# Supplementary Note: Stepwise Changes to a Minibinder Against Schistosoma Adenosine Kinase

The target was adenosine kinase from the parasitic worm Schistosoma.

Target sequence: MRNLPEGYVFGMGNPLLDILVDADDYMYERYELQKDNAILAEEKHMEIYEEIQKRKDAKYVAGGATLNTVKMIQWILQKPFVCSYVGCIGSDLPGKYIKNDCRGLDVLTDFQITTKPLKTGKVAILISENLRSMVTYLGAACDLSLAHIEQPHVWSLVEKAQVYYIAVSLNCVI

Starting binder sequence: MRRLRDVSFEELLELLDEAPAYDYVADPRGDTAEFEFSLRDPDGERVRVSVTLTREEYLELLERR

Backbone model:
Amino acid sequence: MRNLPEGYVFGMGNPLLDILVDADDYMYERYELQKDNAILAEEKHMEIYEEIQKRKDAKYVAGGATLNTVKMIQWILQKPFVCSYVGCIGSDLPGKYIKNDCRGLDVLTDFQITTKPLKTGKVAILISENLRSMVTYLGAACDLSLAHIEQPHVWSLVEKAQVYYIAVSLNCVI
Amino acid sequence: MRRLRDVSFEELLELLDEAPAYDYVADPRGDTAEFEFSLRDPDGERVRVSVTLTREEYLELLERR
């Protein structure tokens, strides 16, 4: 087992809560979705998140491409606090879920909490047969700011690291 | 599309070795992680494999690539 120092890997990206449900054809028709596709949410999709969160079969996974990688690296290495992660979340239950999941995996985090009227990012993942349709609302993830990153306690995570895994929020232009 | 569960690690490796490409989602929890693989079998049919892997198994999977 490789014995890496704390803070060796720094990750930054879009923290998103994945919400998985089994969907029927009606749901694909209602939201004009293809069964094997991934899109960003448009106005016509916005009701999907509240609808699926009411479902008893809903499964929640803390996600986002960069966070997924960071979580797996931390899991493989086993030594606590090797990886750190920075992103922006809302002051809401999905944001708390993401924070708690990272804490349970011993990932160091320093999330920005948006002050804008934005909710934590979410991905609706509709499963039918064996196909996935993903609808992403980036939300608070888009509000990650240089000001947060430059704070001494956050910047120390950047300075401590030797490996950087950073994804820019290319689709945050509205 | 076929769904496979209770697949041995050896059987998973055989499926992946015969696939031109594959994708997966992982959810790490404690000593193991839950994986859901999506691939095509040799006949071109879509296959989804739900499997729980140990760290050692996942690392071996990575080394084979």

All structures here were computed, and so was every gain or loss in binding, which reflects how favorably a structure prediction model rated each variant's interface; nothing was measured.

## Round 1

The starting binder was the first working design, and two changes were made to it: aspartate 27 to glutamate and arginine 55 to lysine. Asp27, in the binder's first strand, lay against the target's Val61. Arg55, in the second helix, hydrogen bonded through its side chain to the backbone of the target's Trp75 and also touched Ile76 and Gln78.

The modelled interface deteriorated sharply, and the working design stayed as it was. The model could not place the variant with confidence, so there were no new contacts to read. Both changes preserved charge, so a change of charge cannot explain the loss.

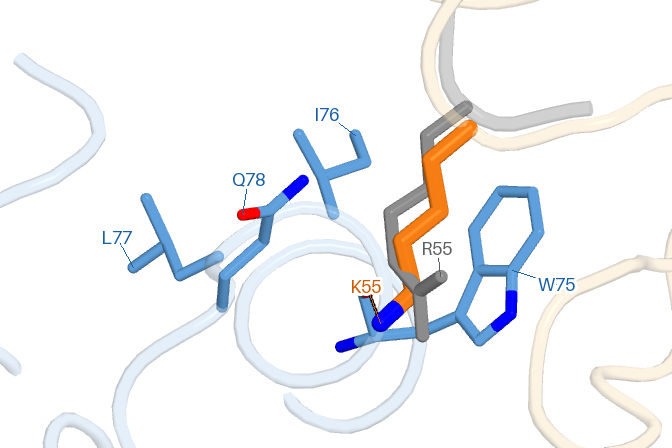
Close-up of arginine 55 to lysine, with the old side chain in gray, the new one in orange and the target's Trp75, Ile76, Leu77 and Gln78 in blue. These views use one predicted model apiece and draw its polar contacts as dashes; only those that persist from model to model count as bonds in the text.

## Round 2

Methionine 1 to leucine and arginine 3 to glycine both altered the loop at the start of the binder. Met1 rested on the target's Asn130. Arg3 touched Asn130 too, and its side chain hydrogen bonded to the backbone of Glu129.

This variant was expected to be a stronger binder, and both changes were kept. Leu1 now sat against the target's Leu20 and Val21, while Gly3 made only slight contact with Asp22 and Asn130. The backbone of the neighboring Arg2 gained a hydrogen bond to Asp22. A likely contributor was the match between a nonpolar leucine and two nonpolar target residues.

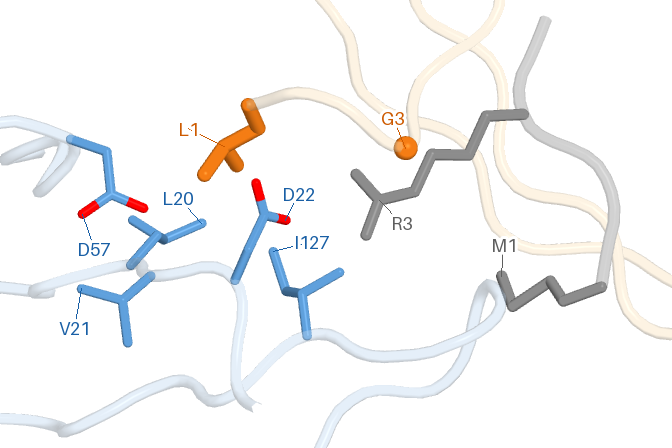
Close-up of methionine 1 to leucine and arginine 3 to glycine, the old binder laid onto the new pose, with the target's Leu20, Val21, Asp22, Asp57 and Ile127.

## Round 3

Four changes came together: leucine 4 to tyrosine in the first loop, glutamate 36 to phenylalanine and serine 38 to asparagine in the second strand, and proline 42 to lysine in a loop. Of the old residues, only Glu36 met the target, lightly, at Leu20, Ile127 and Arg132.

Predicted binding improved, and all four changes were carried forward. Tyr4 reached the target's Ile127, Phe36 lay along Lys59 and Asn38 met Arg132, whereas Lys42 touched nothing. Elsewhere, the binder's Asp27 formed a salt bridge with Lys59. The larger side chains at positions 4 and 36 probably helped by covering more of the target, though their shares cannot be separated.

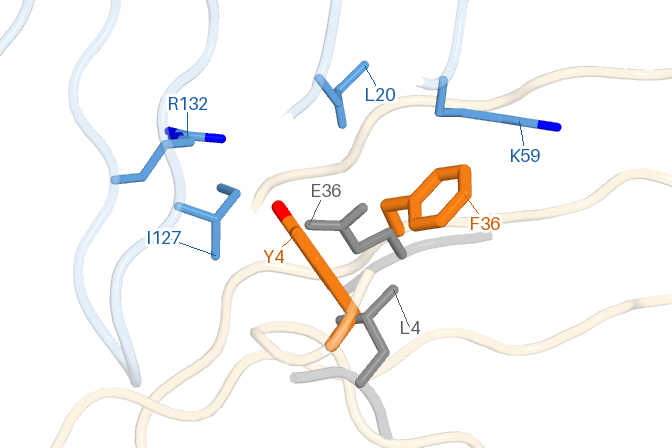
Close-up of leucine 4 to tyrosine and glutamate 36 to phenylalanine, with the target's Leu20, Lys59, Ile127 and Arg132.

## Round 4

Leucine 1 to histidine was paired with aspartate 27 to phenylalanine. In the working design, Leu1 covered the target's Leu20 and Val21. Asp27 held its salt bridge with Lys59 and touched Val61, although it also sat near the like-charged Asp101.

The pair was expected to reduce affinity severely, and neither change was kept. No trustworthy placement emerged, so the new contacts are unknown. One plausible factor is that phenylalanine, being uncharged, could not replace aspartate's salt bridge with Lys59.

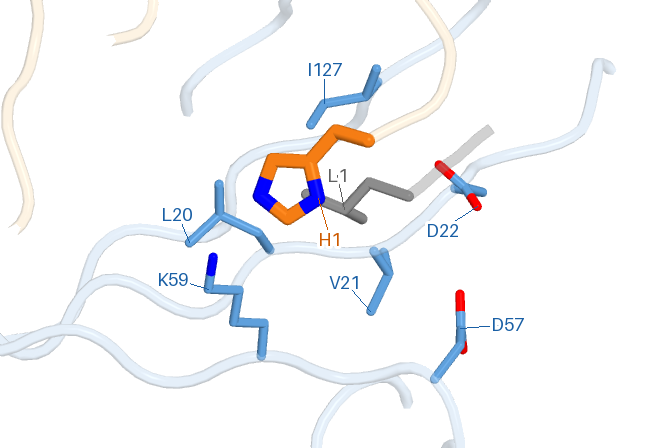
Close-up of leucine 1 to histidine, with the target's Leu20, Val21, Asp22, Asp57, Lys59 and Ile127.

## Round 5

Next came valine 47 to leucine and arginine 48 to alanine, neighbors in the third strand. Val47 had no steady contact. Arg48 hydrogen bonded through its side chain to the backbone of the target's Asn130 and touched Leu131, but it also lay close to Arg132, which carries the same charge.

The modelled interface improved greatly, and both changes entered the working design. Leu47 only grazed Asn130. Ala48 still met Asn130, now through a backbone hydrogen bond. Nearby, the binder's Phe36 reached Leu20 and its Arg46 reached Leu131. Relief of the repulsion between Arg48 and Arg132 may account for part of the gain.

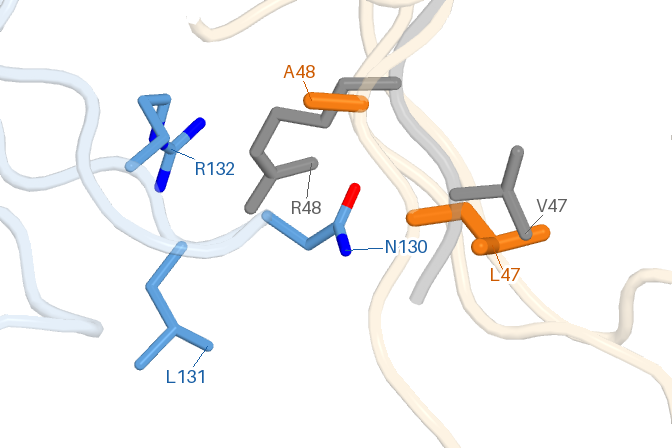
Close-up of valine 47 to leucine and arginine 48 to alanine, with the target's Asn130, Leu131 and Arg132.

## Round 6

Valine 25 to methionine altered the first strand, and alanine 33 to lysine the second. Val25 had rested on the target's Val61, and Ala33 on Trp75.

Predicted binding was strongly reduced, so the working design was left alone. Met25 turned to Leu20 and Ile125, while Lys33 touched Met72 as well as Trp75. In the same model, the binder's Asp27 lost Val61 and its Phe36 lost Leu20. The longer side chains may have disturbed these neighbors, outweighing the contacts they added.

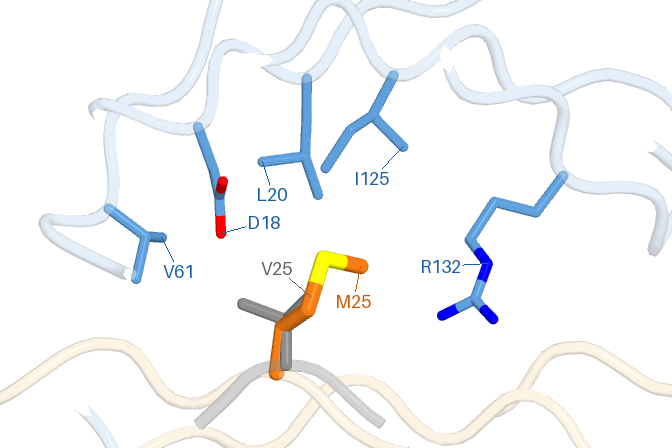
Close-up of valine 25 to methionine, with the target's Asp18, Leu20, Val61, Ile125 and Arg132.

## Round 7

Asparagine 38 to serine, in the second strand, was combined with arginine 46 to lysine, in the third. Asn38 touched the target's Arg132. Arg46 formed a salt bridge with Asp36 and reached Asn130 and Leu131.

The variant was expected to be a weaker binder, and neither change was adopted. Ser38 still met Arg132. Lys46 stayed beside Asp36, hydrogen bonding to its backbone, but lost the salt bridge and the contacts with Asn130 and Leu131. Those losses probably mattered.

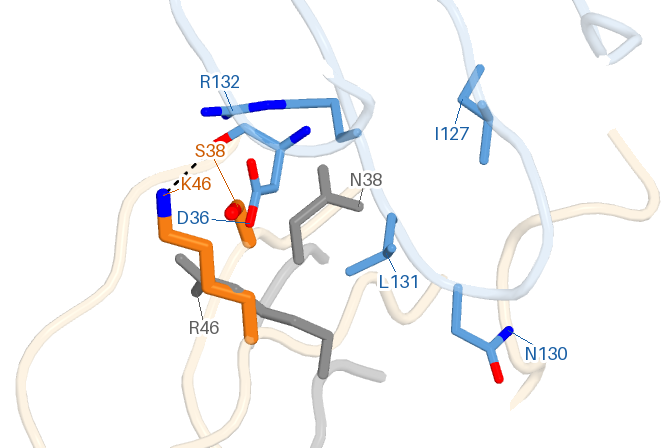
Close-up of asparagine 38 to serine and arginine 46 to lysine, with the target's Asp36, Ile127, Asn130, Leu131 and Arg132.

## Round 8

This round joined aspartate 23 to leucine, in the first strand, with leucine 47 to asparagine, in the third. Asp23 made a salt bridge with the target's Arg132, while Leu47 brushed Asn130.

The modelled interface became much worse, and the working design did not change. Leu23 found no steady partner, and Asn47 met Asn130 as lightly as leucine had. Loss of the charge pairing with Arg132 is the likelier cause, though the two changes were not tested apart.

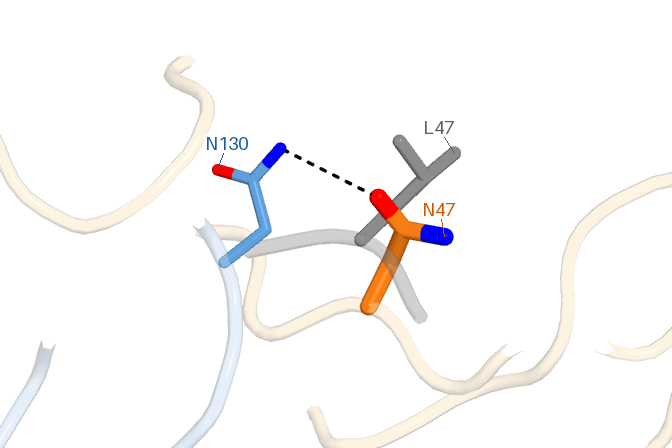
Close-up of leucine 47 to asparagine, with the target's Asn130.

## Round 9

Alanine 33 to methionine, in the second strand, accompanied tyrosine 58 to alanine, in the second helix. Both old residues touched the target's Trp75, and Tyr58 also covered Met72 and Ile76.

Predicted binding was reduced, and both changes were dropped. Met33 reached Met72 in addition to Trp75, but Ala58 kept only Ile76. The small alanine probably left a gap that the methionine did not make good.

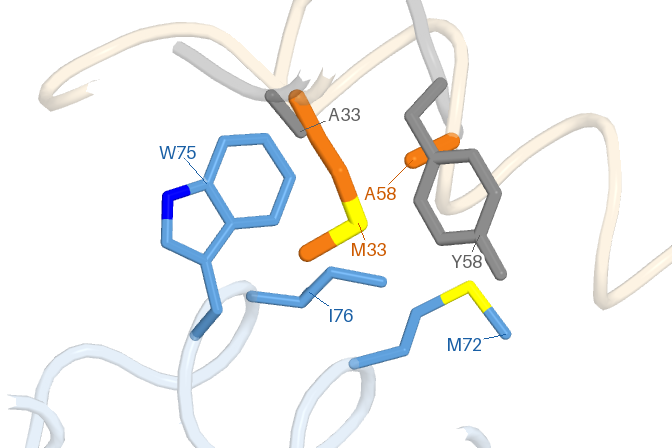
Close-up of alanine 33 to methionine and tyrosine 58 to alanine, with the target's Met72, Trp75 and Ile76.

## Round 10

Leucine 1 to isoleucine was tried with tyrosine 58 to methionine. In the working design, Leu1 lay against the target's Leu20, Val21 and Lys59, and Tyr58 against Met72, Trp75 and Ile76.

Again the modelled interface deteriorated, and the working design was retained. Yet Ile1 kept all of leucine's contacts and added Ile127, and Met58 kept all of tyrosine's. The contacts do not explain this result.

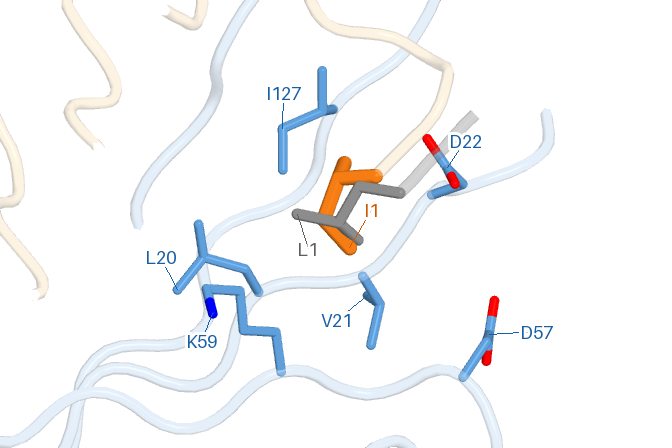
Close-up of leucine 1 to isoleucine, with the target's Leu20, Val21, Asp22, Asp57, Lys59 and Ile127.

## Round 11

Four changes were combined: arginine 2 to lysine and alanine 21 to valine in loops, alanine 26 to proline in the first strand, and arginine 46 to lysine in the third. Arg2 hydrogen bonded through its backbone to the target's Asp22, Ala21 touched nothing, and Ala26 grazed Val61, Lys71 and Met72. Arg46 held Asp36, Asn130 and Leu131.

Predicted binding was essentially unchanged, and the working design was not replaced. Lys2 kept the backbone bond, Val21 remained without contact, and Pro26 met Asn68 and Met72. This time Lys46 kept the salt bridge with Asp36, which may be why lysine was tolerated here. The binder's Arg29, however, lost its salt bridge with Asp101.

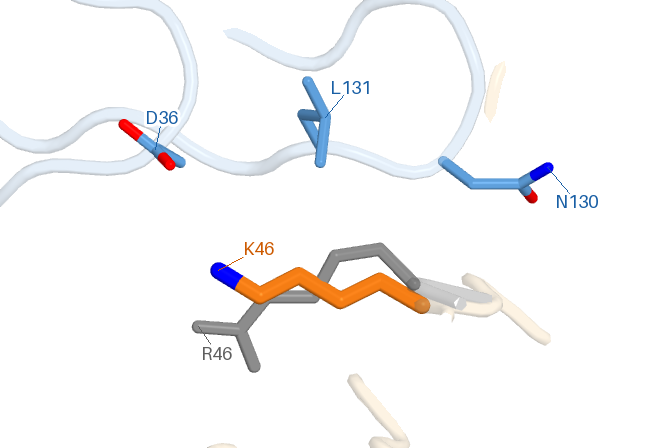
Close-up of arginine 46 to lysine, with the target's Asp36, Asn130 and Leu131.

## Round 12

Two loop residues were altered, leucine 1 to glutamate and aspartate 31 to tyrosine. Leu1 covered the target's Leu20, Val21 and Lys59, whereas Asp31 made slight contact with Trp75.

A far weaker binder was expected, and neither change was kept. The model offered no reliable placement. A charged glutamate is likely a poor substitute for leucine beside nonpolar Leu20 and Val21, but the tyrosine's part is unknown.

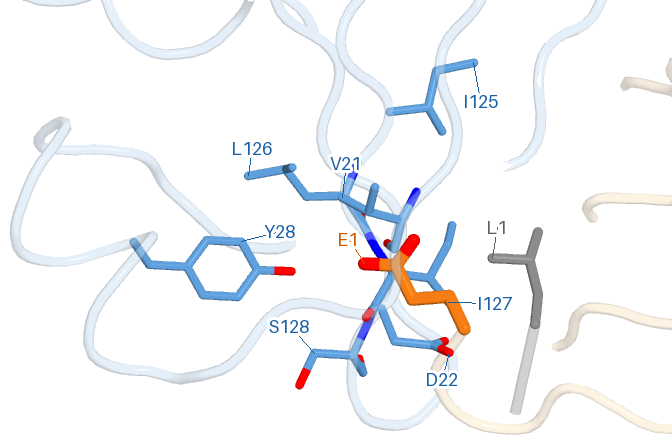
Close-up of leucine 1 to glutamate, the variant laid onto the earlier design's pose, with the target's Val21, Asp22, Tyr28, Ile125, Leu126, Ile127 and Ser128.

## Round 13

Three changes fell in the third strand: arginine 46 to tyrosine, leucine 47 to proline and alanine 48 to serine. The fourth was tyrosine 58 to phenylalanine, in the second helix. Arg46 held its salt bridge with the target's Asp36, Leu47 and Ala48 met Asn130, and Tyr58 covered Met72, Trp75 and Ile76.

The combination was expected to reduce affinity, and the working design stood. Tyr46 barely met Asn130 and Pro47 did no better, Ser48 hydrogen bonded through its side chain to Asn130's backbone, and Phe58 kept all of tyrosine's contacts. The lost charge pairing at Asp36 is the clearest candidate cause.

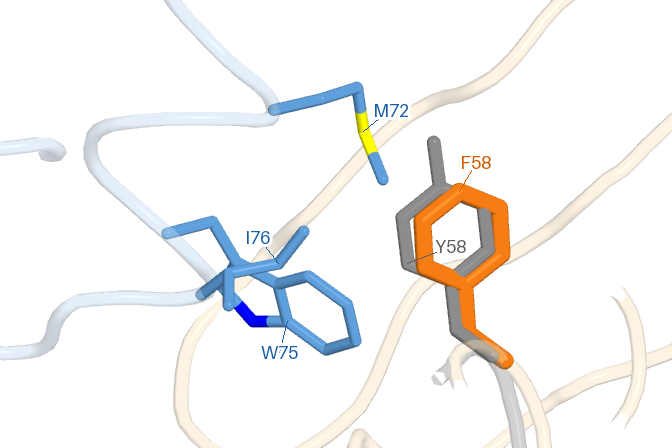
Close-up of tyrosine 58 to phenylalanine, with the target's Met72, Trp75 and Ile76.

## Round 14

Glycine 30 to alanine, in a loop, joined phenylalanine 36 to glutamate, in the second strand. Gly30 hydrogen bonded through its backbone to the target's Trp75, and Phe36 touched Leu20 and Lys59.

Predicted binding fell steeply, and both changes were discarded. Ala30 only skimmed Trp75, though the backbone of the binder's Arg29 picked up a hydrogen bond there. Glu36 formed a salt bridge with Lys59, but Asp27 lost its own and the contact with Leu20 disappeared. The new charge pair probably replaced an old one at the cost of nonpolar contact.

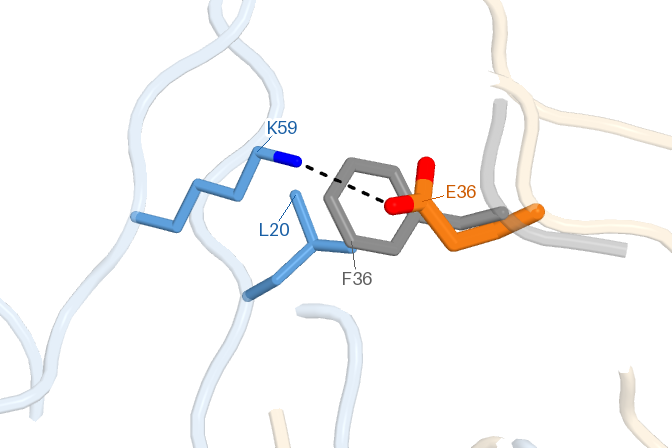
Close-up of phenylalanine 36 to glutamate, with the target's Leu20 and Lys59.

## Round 15

The changes were glycine 3 to threonine in the first loop, aspartate 23 to glutamate in the first strand, and alanine 33 to tryptophan and phenylalanine 36 to isoleucine in the second. Gly3 hydrogen bonded through its backbone to the target's Asp22, Asp23 paired with Arg132, Ala33 touched Trp75, and Phe36 met Leu20 and Lys59.

The modelled interface was drastically worse, and none of the four was kept. With no dependable placement, no new contacts can be described. Tryptophan is much bulkier than alanine and may not have fitted, but the cause cannot be assigned.

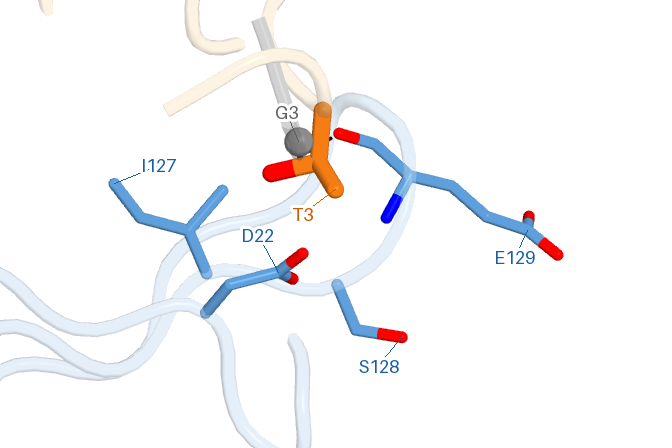
Close-up of glycine 3 to threonine, with the target's Asp22, Ile127, Ser128 and Glu129.

## Round 16

Leucine 1 to phenylalanine, glutamate 34 to arginine, phenylalanine 36 to arginine and leucine 47 to valine were introduced together. Leu1 and Phe36 both touched the target's Leu20 and Lys59, with Leu1 also on Val21. Glu34, in the second strand, formed a salt bridge with Lys59, and Leu47 grazed Asn130.

This was expected to be a weaker binder, and the working design was unchanged. Phe1 kept leucine's contacts and added Ile127, and Val47 still grazed Asn130. Arg34 had no steady contact, Arg36 barely met Leu20, and Asp27 lost its salt bridge with Lys59. Placing two positive residues near a positive lysine probably hurt.

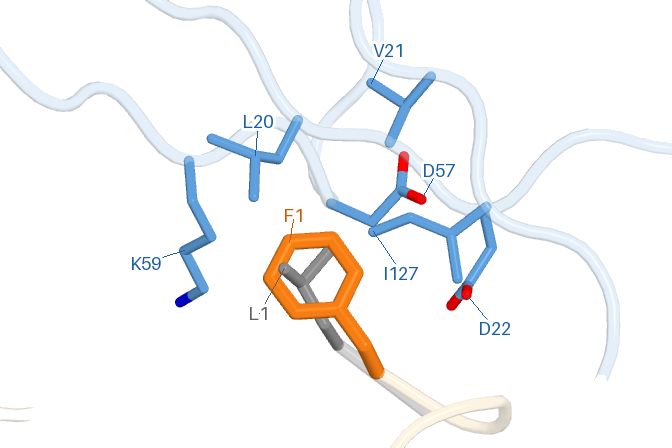
Close-up of leucine 1 to phenylalanine, with the target's Leu20, Val21, Asp22, Asp57, Lys59 and Ile127.

## Overall best design

The best design was the one reached in Round 5, and its predicted binding was much improved over the start.

Best binder sequence: LRGYRDVSFEELLELLDEAPAYDYVADPRGDTAEFFFNLRDKDGERLAVSVTLTREEYLELLERR

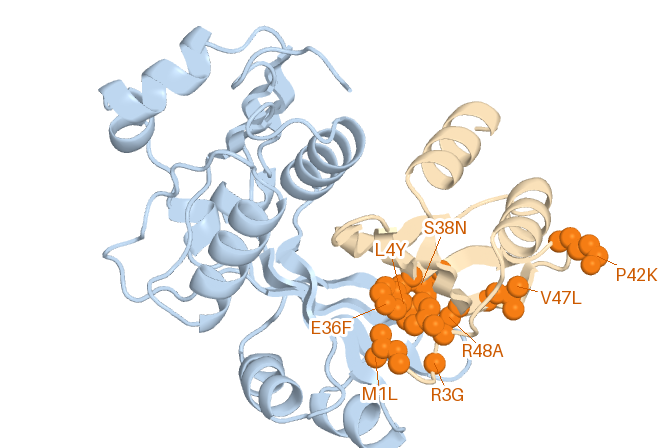
The whole complex, with the target in pale blue, the binder in pale orange and the side chains that differ from the start as orange spheres.

## What this target wants from a binder

These lessons describe what the predictions favor; whether any of the designs binds is unknown. Changes always came in groups, so no position's effect was isolated.

At position 1, the predictions favor leucine against the target's Leu20 and Val21: histidine, glutamate, isoleucine and phenylalanine all appeared in weaker variants. Position 36 favors phenylalanine, which spans Leu20 and Lys59; glutamate, isoleucine and arginine fared worse in their combinations.

Around Lys59, acidic residues suit positions 27 and 34, and aspartate 23 suits Arg132. Arginine 46 pairs with Asp36; lysine looked acceptable only where it kept that pairing. Positive charge is best avoided near Lys59 and, at position 48, near Arg132, where small alanine was favored.

Around Trp75, the favored set is a small alanine 33, arginine 55 and tyrosine 58. Larger residues at 33 never accompanied a gain, and neither did alanine, methionine or phenylalanine at 58, even when the contacts survived. Added contacts alone are therefore a poor guide: a change is more promising when it also preserves its neighbors' charge pairs and nonpolar contacts.